Shaping a minibinder to the loops of an iron-sulfur protein

How does a helix grip a surface that mixes oily side chains, charged groups and exposed backbone? Nonpolar patches favor close cover, but a polar group shut away from water needs a new partner. This is the problem posed by a site of loops, strands and a short helical stretch on a (2Fe-2S)-binding protein from Dactylosporangium.

The target sequence, possibly one domain of the protein, is: MIRLADIPVGEGRAYEIDGELVAVFHLRDGTVRAVSGICPHAGGPLADGLVDLRQVVCPLHQHTFDLATGCSTSGQADLTVYASTVDEEGNVSVRSTTTSRSA

The starting design, a 91-residue minibinder, is: MRRLMRKLRRIVKAQLRYHGLSEGDVARLAREVLAGFRRVLPRYMDPDEEDAPLEVTPELLRRLGEALAPYAKYIDMENIEALLNFWAARQ

Predicted starting complex, target first:
């Protein structure tokens, strides 16, 4: 379903996974990160934001979030962080958290 | 420069949509805003290098502010400055 080749290095794309919108980022060091797709401030599309190896910046009001922990560095609510892996064929697996958390 | 412009296209469209514009208006205004970036950015980065380094200076920001002034209702230069600084500092 999710192909790493569809996510250019340094970019992100949004996916619906088990009813949740998830932003998946392909970082410059080859790392894949998956977080909430929607910024908690005003609903900004985080997949369209800027990323480095540690953070994503929302495109609307530039709120910043750590990709490993989901923690806001600008006073917003935390993002959900999803477990993700890439297999040898370049397929990205993202695990939903909806079975263990309230929506 | 192409990598930065690709990211700016997505950011600008997100900002325009946030203001409730129709998709037709989003497409038209995004082209105009991106044209403004294209008029200014080549003075401050190699336009032919896909991932060219960028140094954000007061002159760059002033020229962008002038080029993007017609779109100030939708495109806030403080937001653009923060995004360009993040881009320039990325590793």
């Amino acid at each position: 379903m999710i192909r790493l080749a569809d996510i250019p290095v340094g970019e992100g794309r949004a996916y619906e996974i088990d009813g949740e919108l998830v932003a998946v980022f392909h970082l410059r060091d080859g790392t894949v990160r998956a977080v909430s797709g929607i910024c908690p401030h005003a609903g900004g599309p985080l997949a369209d934001g800027l990323v480095d190896l540690r953070q994503v910046v929302c495109p609307l009001h530039q709120h910043t979030f750590d990709l490993a922990t989901g923690c806001s560095t600008s006073g917003q609510a935390d993002l959900t962080v999803y477990a993700s892996t890439v297999d040898e064929e370049g397929n990205v697996s993202v695990r939903s958290t909806t079975t263990s958390r309230s929506a | 420069m192409r990598r930065l412009m690709r990211k700016l296209r997505r950011i600008v469209k997100a900002q325009l949509r946030y203001h409730g514009l129709s998709e037709g208006d989003v497409a038209r205004l995004a082209r105009e805003v991106l044209a403004g970036f294209r008029r200014v950015l080549p003075r401050y980065m190699d336009p032919d290098e896909e991932d060219a380094p960028l140094e954000v200076t007061p002159e760059l920001l002033r020229r962008l502010g002038e080029a993007l002034a017609p779109y100030a209702k939708y495109i806030d230069m403080e937001n653009i400055e923060a995004l360009l600084n993040f881009w320039a500092a990325r590793q």

All structures and outcomes here are computed, so they are plausible predictions that no experiment has checked.

The binder presents its first and fourth helices to the site. The first runs from the target's Val9 and Glu11 past Asp48 to Pro59 and His61, and the fourth lies against the target's Leu50, Val57 and Gln62. Each variant makes one or more swaps in the running best, initially the starting design, and is compared with it.

The first variant combines Q15M, N79V and F86D, and is predicted to bind far worse. The model cannot place it reliably. Originally, the binder's Gln15 and Asn79 hydrogen-bond to the target's backbone at Pro59 and Leu60, which methionine and valine side chains cannot do. Aspartate also brings a negative charge to where the binder's Phe86 covers the target's Leu50, Val51, Asp52 and Val57. Any of these could contribute.

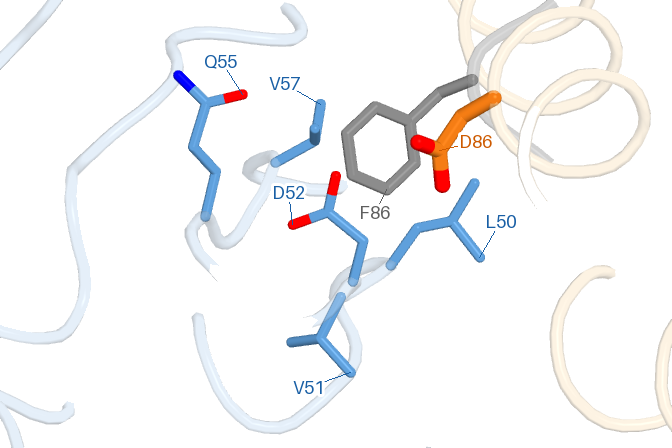
F86D overlaid on the earlier pose near the target's Leu50, Asp52 and Val57, with the old side chain gray, the new one orange and target residues blue. In every panel, a dashed line is a polar contact in that particular model; the description keeps to bonds found in a majority of the models.

With I11F, A14I, Q15H and F86Y, predicted binding is again much worse, and the binder's position is uncertain. Its original Ile11 rests against the target's Leu50 and Pro59, and its Ala14 against Pro45 and Pro59. Enlarging both may crowd the first helix off the surface, though the other swaps cannot be excluded.

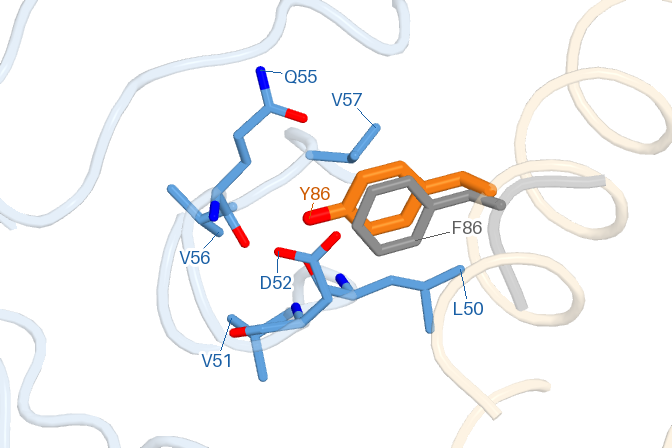
F86Y superimposed on the earlier pose beside the target's Leu50, Val51, Asp52 and Val57.

A variant carrying R6Y, Q15M, A82M and L83E is expected to bind far worse, with no dependable placement. It gives up the salt bridge from the binder's Arg6 to the target's Glu11. It also puts a carboxylate where the binder's Leu83 meets the target's Leu50 and Gln62, and burying an unpaired charge is usually costly.

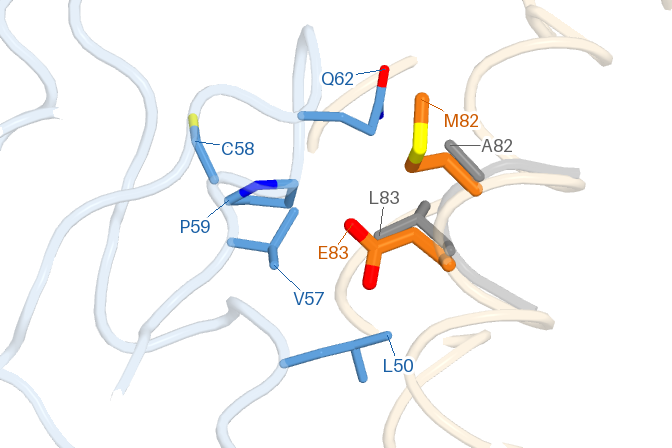
L83E and A82M laid over the earlier pose, with the target's Leu50, Val57 and Gln62.

Y18M, made alone, is predicted to bind worse. On the binder's first helix, Tyr18 spans the target's Ala42, Leu60 and His61, whereas methionine reaches only Leu60. A broad ring apparently covers these loops better than a narrow, flexible chain.

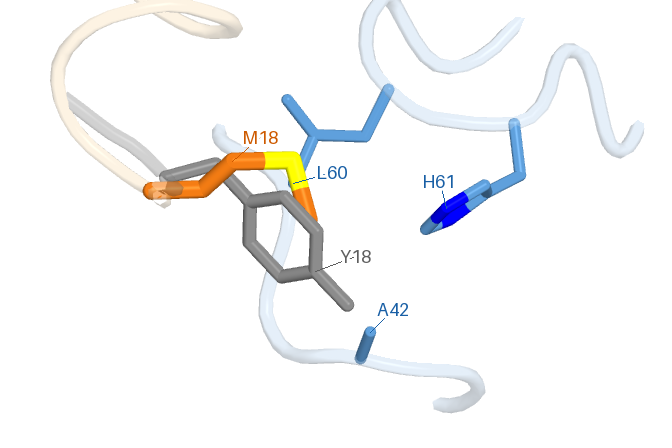
Y18M next to the target's Ala42, Leu60 and His61.

Combining K7R, N79M and F86Y makes predicted binding much worse and leaves the complex poorly defined. The binder's Lys7 originally bonds to the backbone of the target's Gly10 and lies along Leu50. Arginine and tyrosine resemble what they replace, but each adds bulk, while methionine forfeits the bond to the target's Leu60. Their effects cannot be separated.

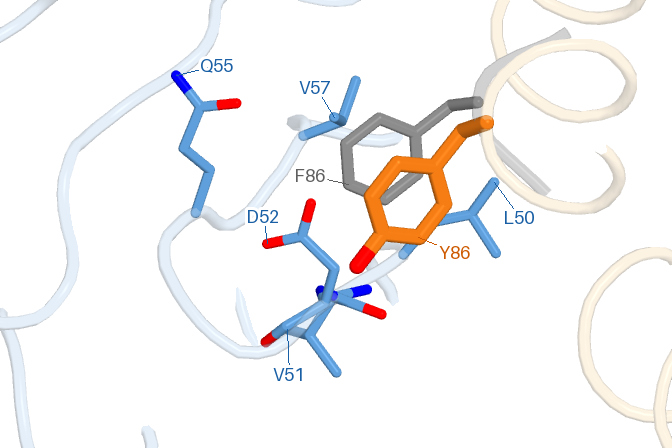
F86Y set on the earlier pose among the target's Leu50, Asp52, Gln55 and Val57.

The swaps R6N, N79L and R90W give a variant predicted to bind far worse. The binder's new Trp90 touches the target's Arg28 and Asp52, removing a close approach of positive charges. However, its Asn6 loses the salt bridge to the target's Glu11, and its Leu79 touches the target's Pro59 and Gln62 without bonding to Leu60. The binder's Lys7 gains a backbone bond, but its Arg3, Ala82 and Trp87 lose contacts. The losses seem to outweigh the gains.

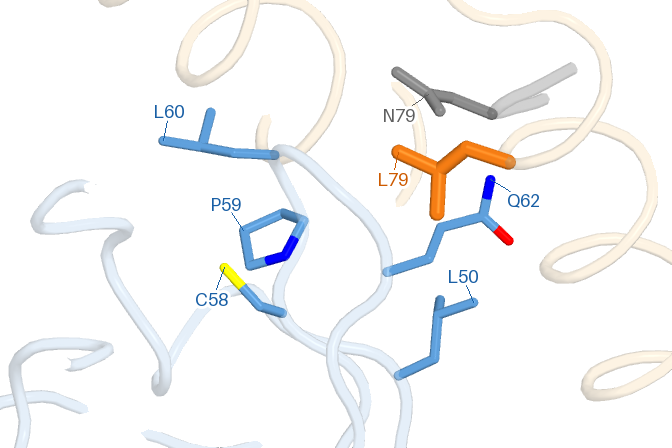
N79L beside the target's Pro59, Leu60 and Gln62.

For R10D, I11P, A14I and Q91F, the prediction is far worse binding, with no trustworthy arrangement. The binder's Arg10 forms a salt bridge with the target's Asp48, so aspartate would exchange attraction for repulsion. Proline at binder position 11 may also distort the helix, since it lacks a backbone NH.

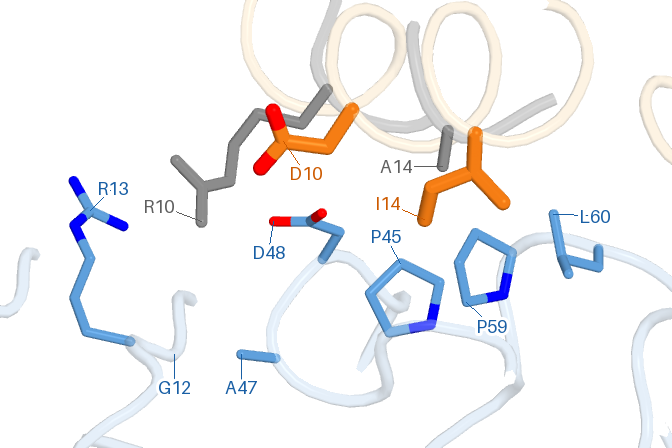
A14I and R10D overlaid on the earlier pose near the target's Arg13, Pro45, Asp48 and Pro59.

Together, R10L, I11Y, A14N and Y18W are predicted to bind much worse, and the model finds no convincing fit. Leucine cannot pair with the target's Asp48, and the other swaps all enlarge side chains that already touch the target. Lost charge pairing and crowding are both plausible causes.

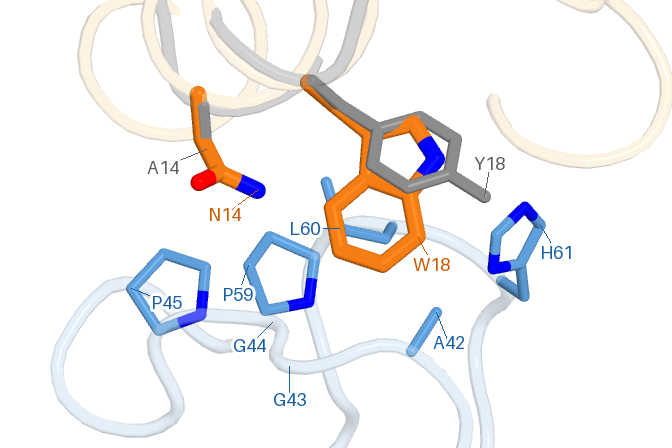
Y18W and A14N placed on the earlier pose, with the target's Ala42, Pro45, Leu60 and His61.

A variant with R3L, A14P and L83I is expected to bind worse. The binder's Leu3 loses the bond that arginine made to the target's Val9 backbone. Its Pro14 keeps the target's Pro45 and Pro59 and adds Asp48, its Ile83 keeps leucine's partners, and its Arg10 gains polar contacts. The lost bond or strain from a helical proline may offset those additions.

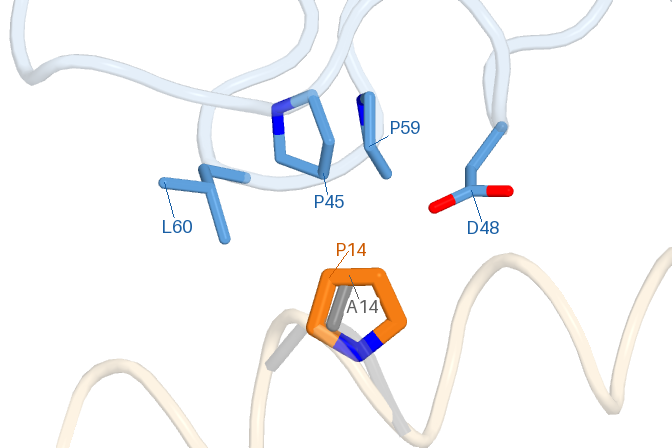
A14P facing the target's Pro45, Asp48 and Pro59.

With R6K, Q15W, A82L and R90Q, modelled binding is far worse. Much looks acceptable: the binder's Trp15 still bonds to the target's Pro59 and now touches Leu60, its Leu82 retains the target's Gln62, and its Gln90 bonds to the target's Arg28 and Val51. Yet the binder's Lys6 fails to hold the target's Glu11, and its Tyr18 slips off the target's Ala42. These contacts only partly explain so large a drop.

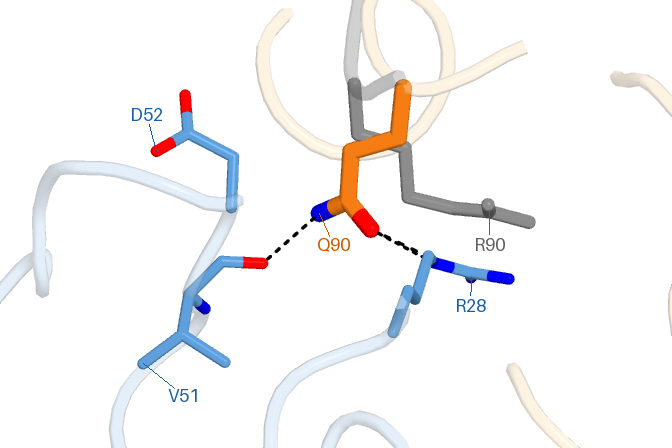
R90Q near the target's Arg28, Val51 and Asp52.

The single swap A14R is predicted to bind far worse, leaving no reliable placement. The binder's Ala14 fits its methyl group against the target's Pro45 and Pro59, where a long, charged side chain probably has no room. This agrees with the poor showing of every variant that enlarges this residue.

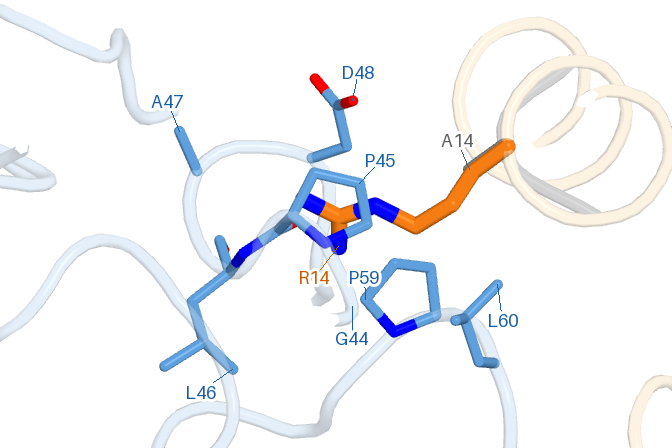
A14R superimposed on the earlier pose by the target's Pro45, Asp48 and Pro59.

K7Q, also made alone, is predicted to bind better and becomes the running best. The binder's Gln7 gives up lysine's bond to the target's Gly10 backbone for one to Gly49, keeps Leu50 and adds Glu11. The binder's Arg10 also gains bonds to the target's backbone at Gly12 and Ala47. A shorter, neutral side chain may let the helix settle more closely.

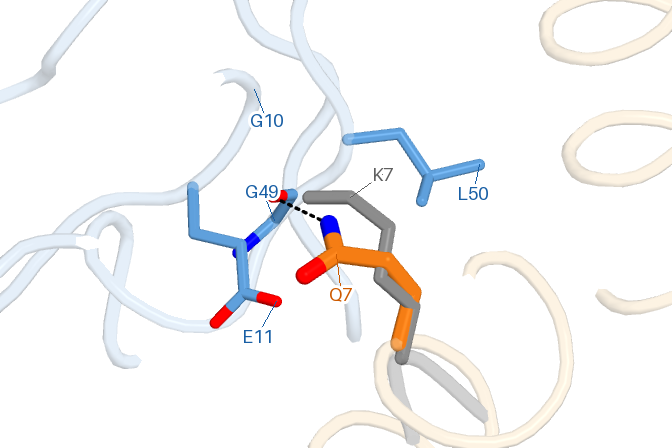
K7Q among the target's Gly10, Glu11, Gly49 and Leu50.

Adding A27P, A52D, A82N and L83I yields better predicted binding, and all four are carried forward. Binder positions 27, in the second helix, and 52, in a loop, make no lasting contact with the target. The binder's Asn82 touches the target's Gln62, as alanine did. At binder position 83, leucine in the Gln7 design meets the target's Leu50 and Val57, while isoleucine meets Leu50 and Gln62. These small shifts do not identify the source of the gain.

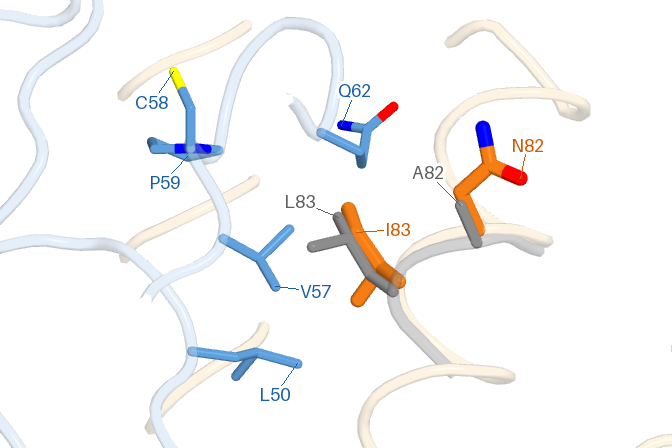
L83I and A82N with the target's Leu50, Val57 and Gln62.

The variant with R10W, I11T and I83K is expected to bind much worse and cannot be positioned with confidence. Tryptophan removes the arginine that pairs with the target's Asp48 and bonds to its backbone. Threonine and lysine introduce polar groups where both isoleucines cover the target's Leu50, probably a poor match for that oily side chain.

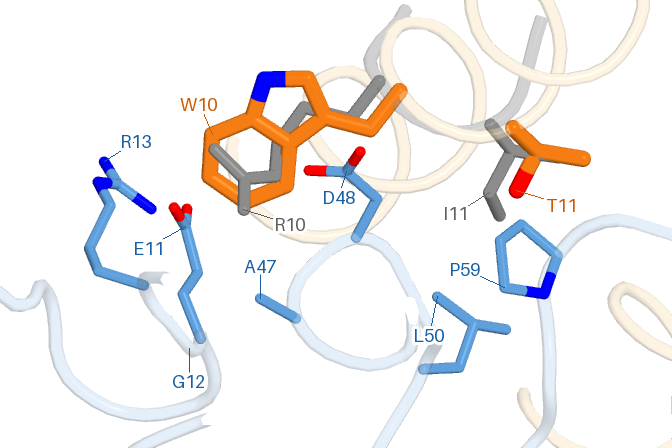
R10W and I11T laid over the earlier pose near the target's Gly12, Asp48, Leu50 and Pro59.

Q7Y on its own makes predicted binding far worse, with no settled arrangement. The binder's Gln7 lies between the target's Glu11 and Leu50, a space that seems to admit a slender side chain but not a rigid aromatic ring.

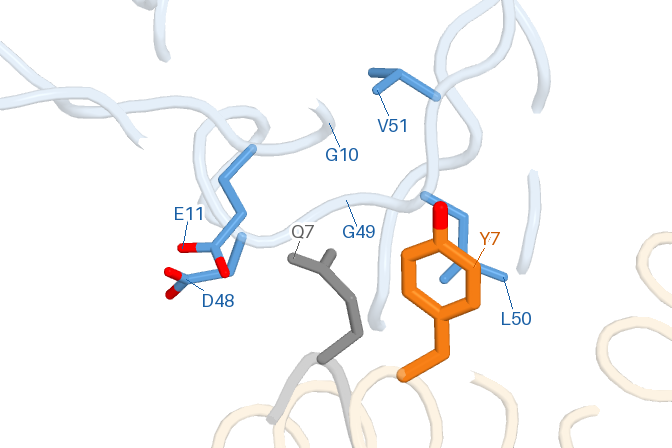
Q7Y overlaid on the earlier pose beside the target's Glu11, Gly49 and Leu50.

I80M is predicted to bind about as well as the running best and is not adopted. Although it lies in the binder's fourth helix, neither side chain stays in touch with the target. The binder's Arg6 loses some packing against the target's Glu11, with little apparent effect.

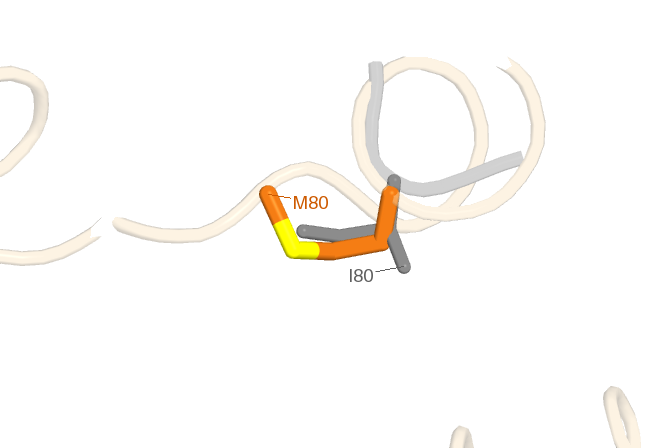
I80M, with no target residue near enough to draw.

F86L is predicted to bind worse. Of the target's Leu50, Val51, Asp52 and Val57, all covered by the binder's Phe86, leucine retains only Val57. The binder's Gln7 and Arg90 gain contacts, while its Arg6 and Gln7 lose packing against the target's Glu11. Being nonpolar seems insufficient here without the ring's breadth.

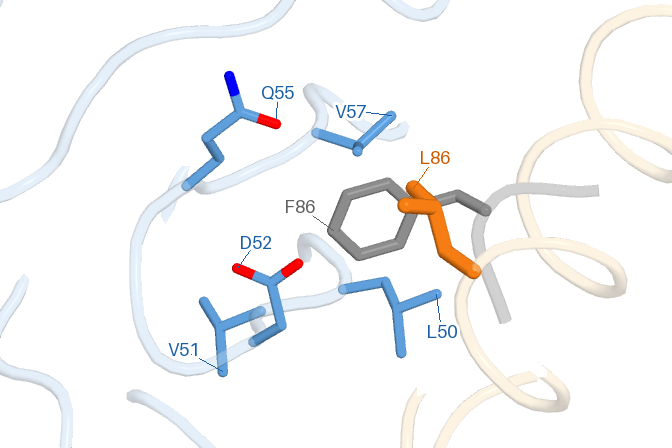
F86L facing the target's Leu50, Val51, Asp52 and Val57.

A variant combining G36A, E49D and I80M is predicted to bind better and takes over as the running best. None of these binder residues holds a contact with the target, so the interface does not explain the gain. Alanine may steady the second helix, and aspartate may adjust a loop. Since I80M alone makes little difference, the other swaps or the combination are probably responsible.

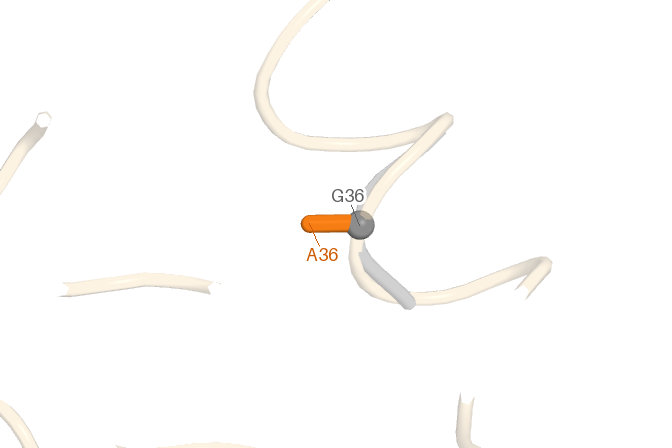
G36A, with no target residue within drawing distance.

This design is the best overall. It carries K7Q, A27P, G36A, E49D, A52D, I80M, A82N and L83I, has a confidently modelled interface, and is predicted to bind far better than the start.

Its sequence is: MRRLMRQLRRIVKAQLRYHGLSEGDVPRLAREVLAAFRRVLPRYMDPDDEDDPLEVTPELLRRLGEALAPYAKYIDMENMENILNFWAARQ

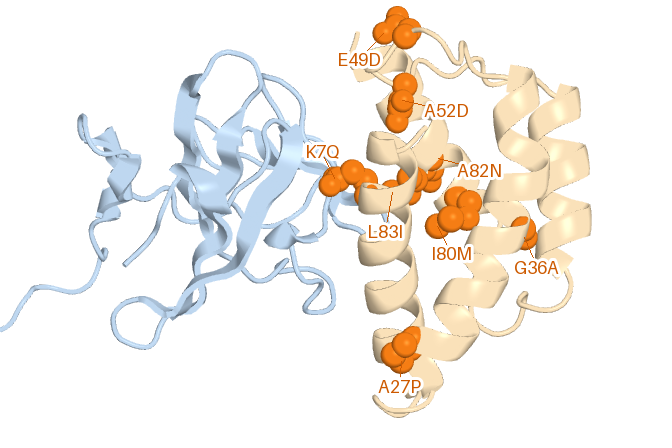
The whole final complex, with the target pale blue, the binder pale orange and side chains that differ from the start as orange spheres.

The predictions favor a binder with broad rings at both flanks of the nonpolar patch: Tyr18 over the target's Ala42, Leu60 and His61, and Phe86 over its Leu50 to Asp52 and Val57. They favor a small Ala14 against the target's Pro45 and Pro59, and a slender, neutral Gln7 beside its Gly49 and Leu50. Single swaps support each of these choices.

Combined swaps give less direct support for the rest. The binder's Arg6 and Arg10 pair with the target's Glu11 and Asp48, and its Gln15 and Asn79 bond to the target's backbone at Pro59 and Leu60. Its Ile11 and Trp87 give the target's Leu50 nonpolar cover, while its Asn82 and Ile83 meet the target's Gln62. The modelled outcomes argue against bulk at binder positions 7 and 14, smaller replacements for the rings at 18 and 86, and, more tentatively, proline within the first helix's binding face or charge at 83 and 86.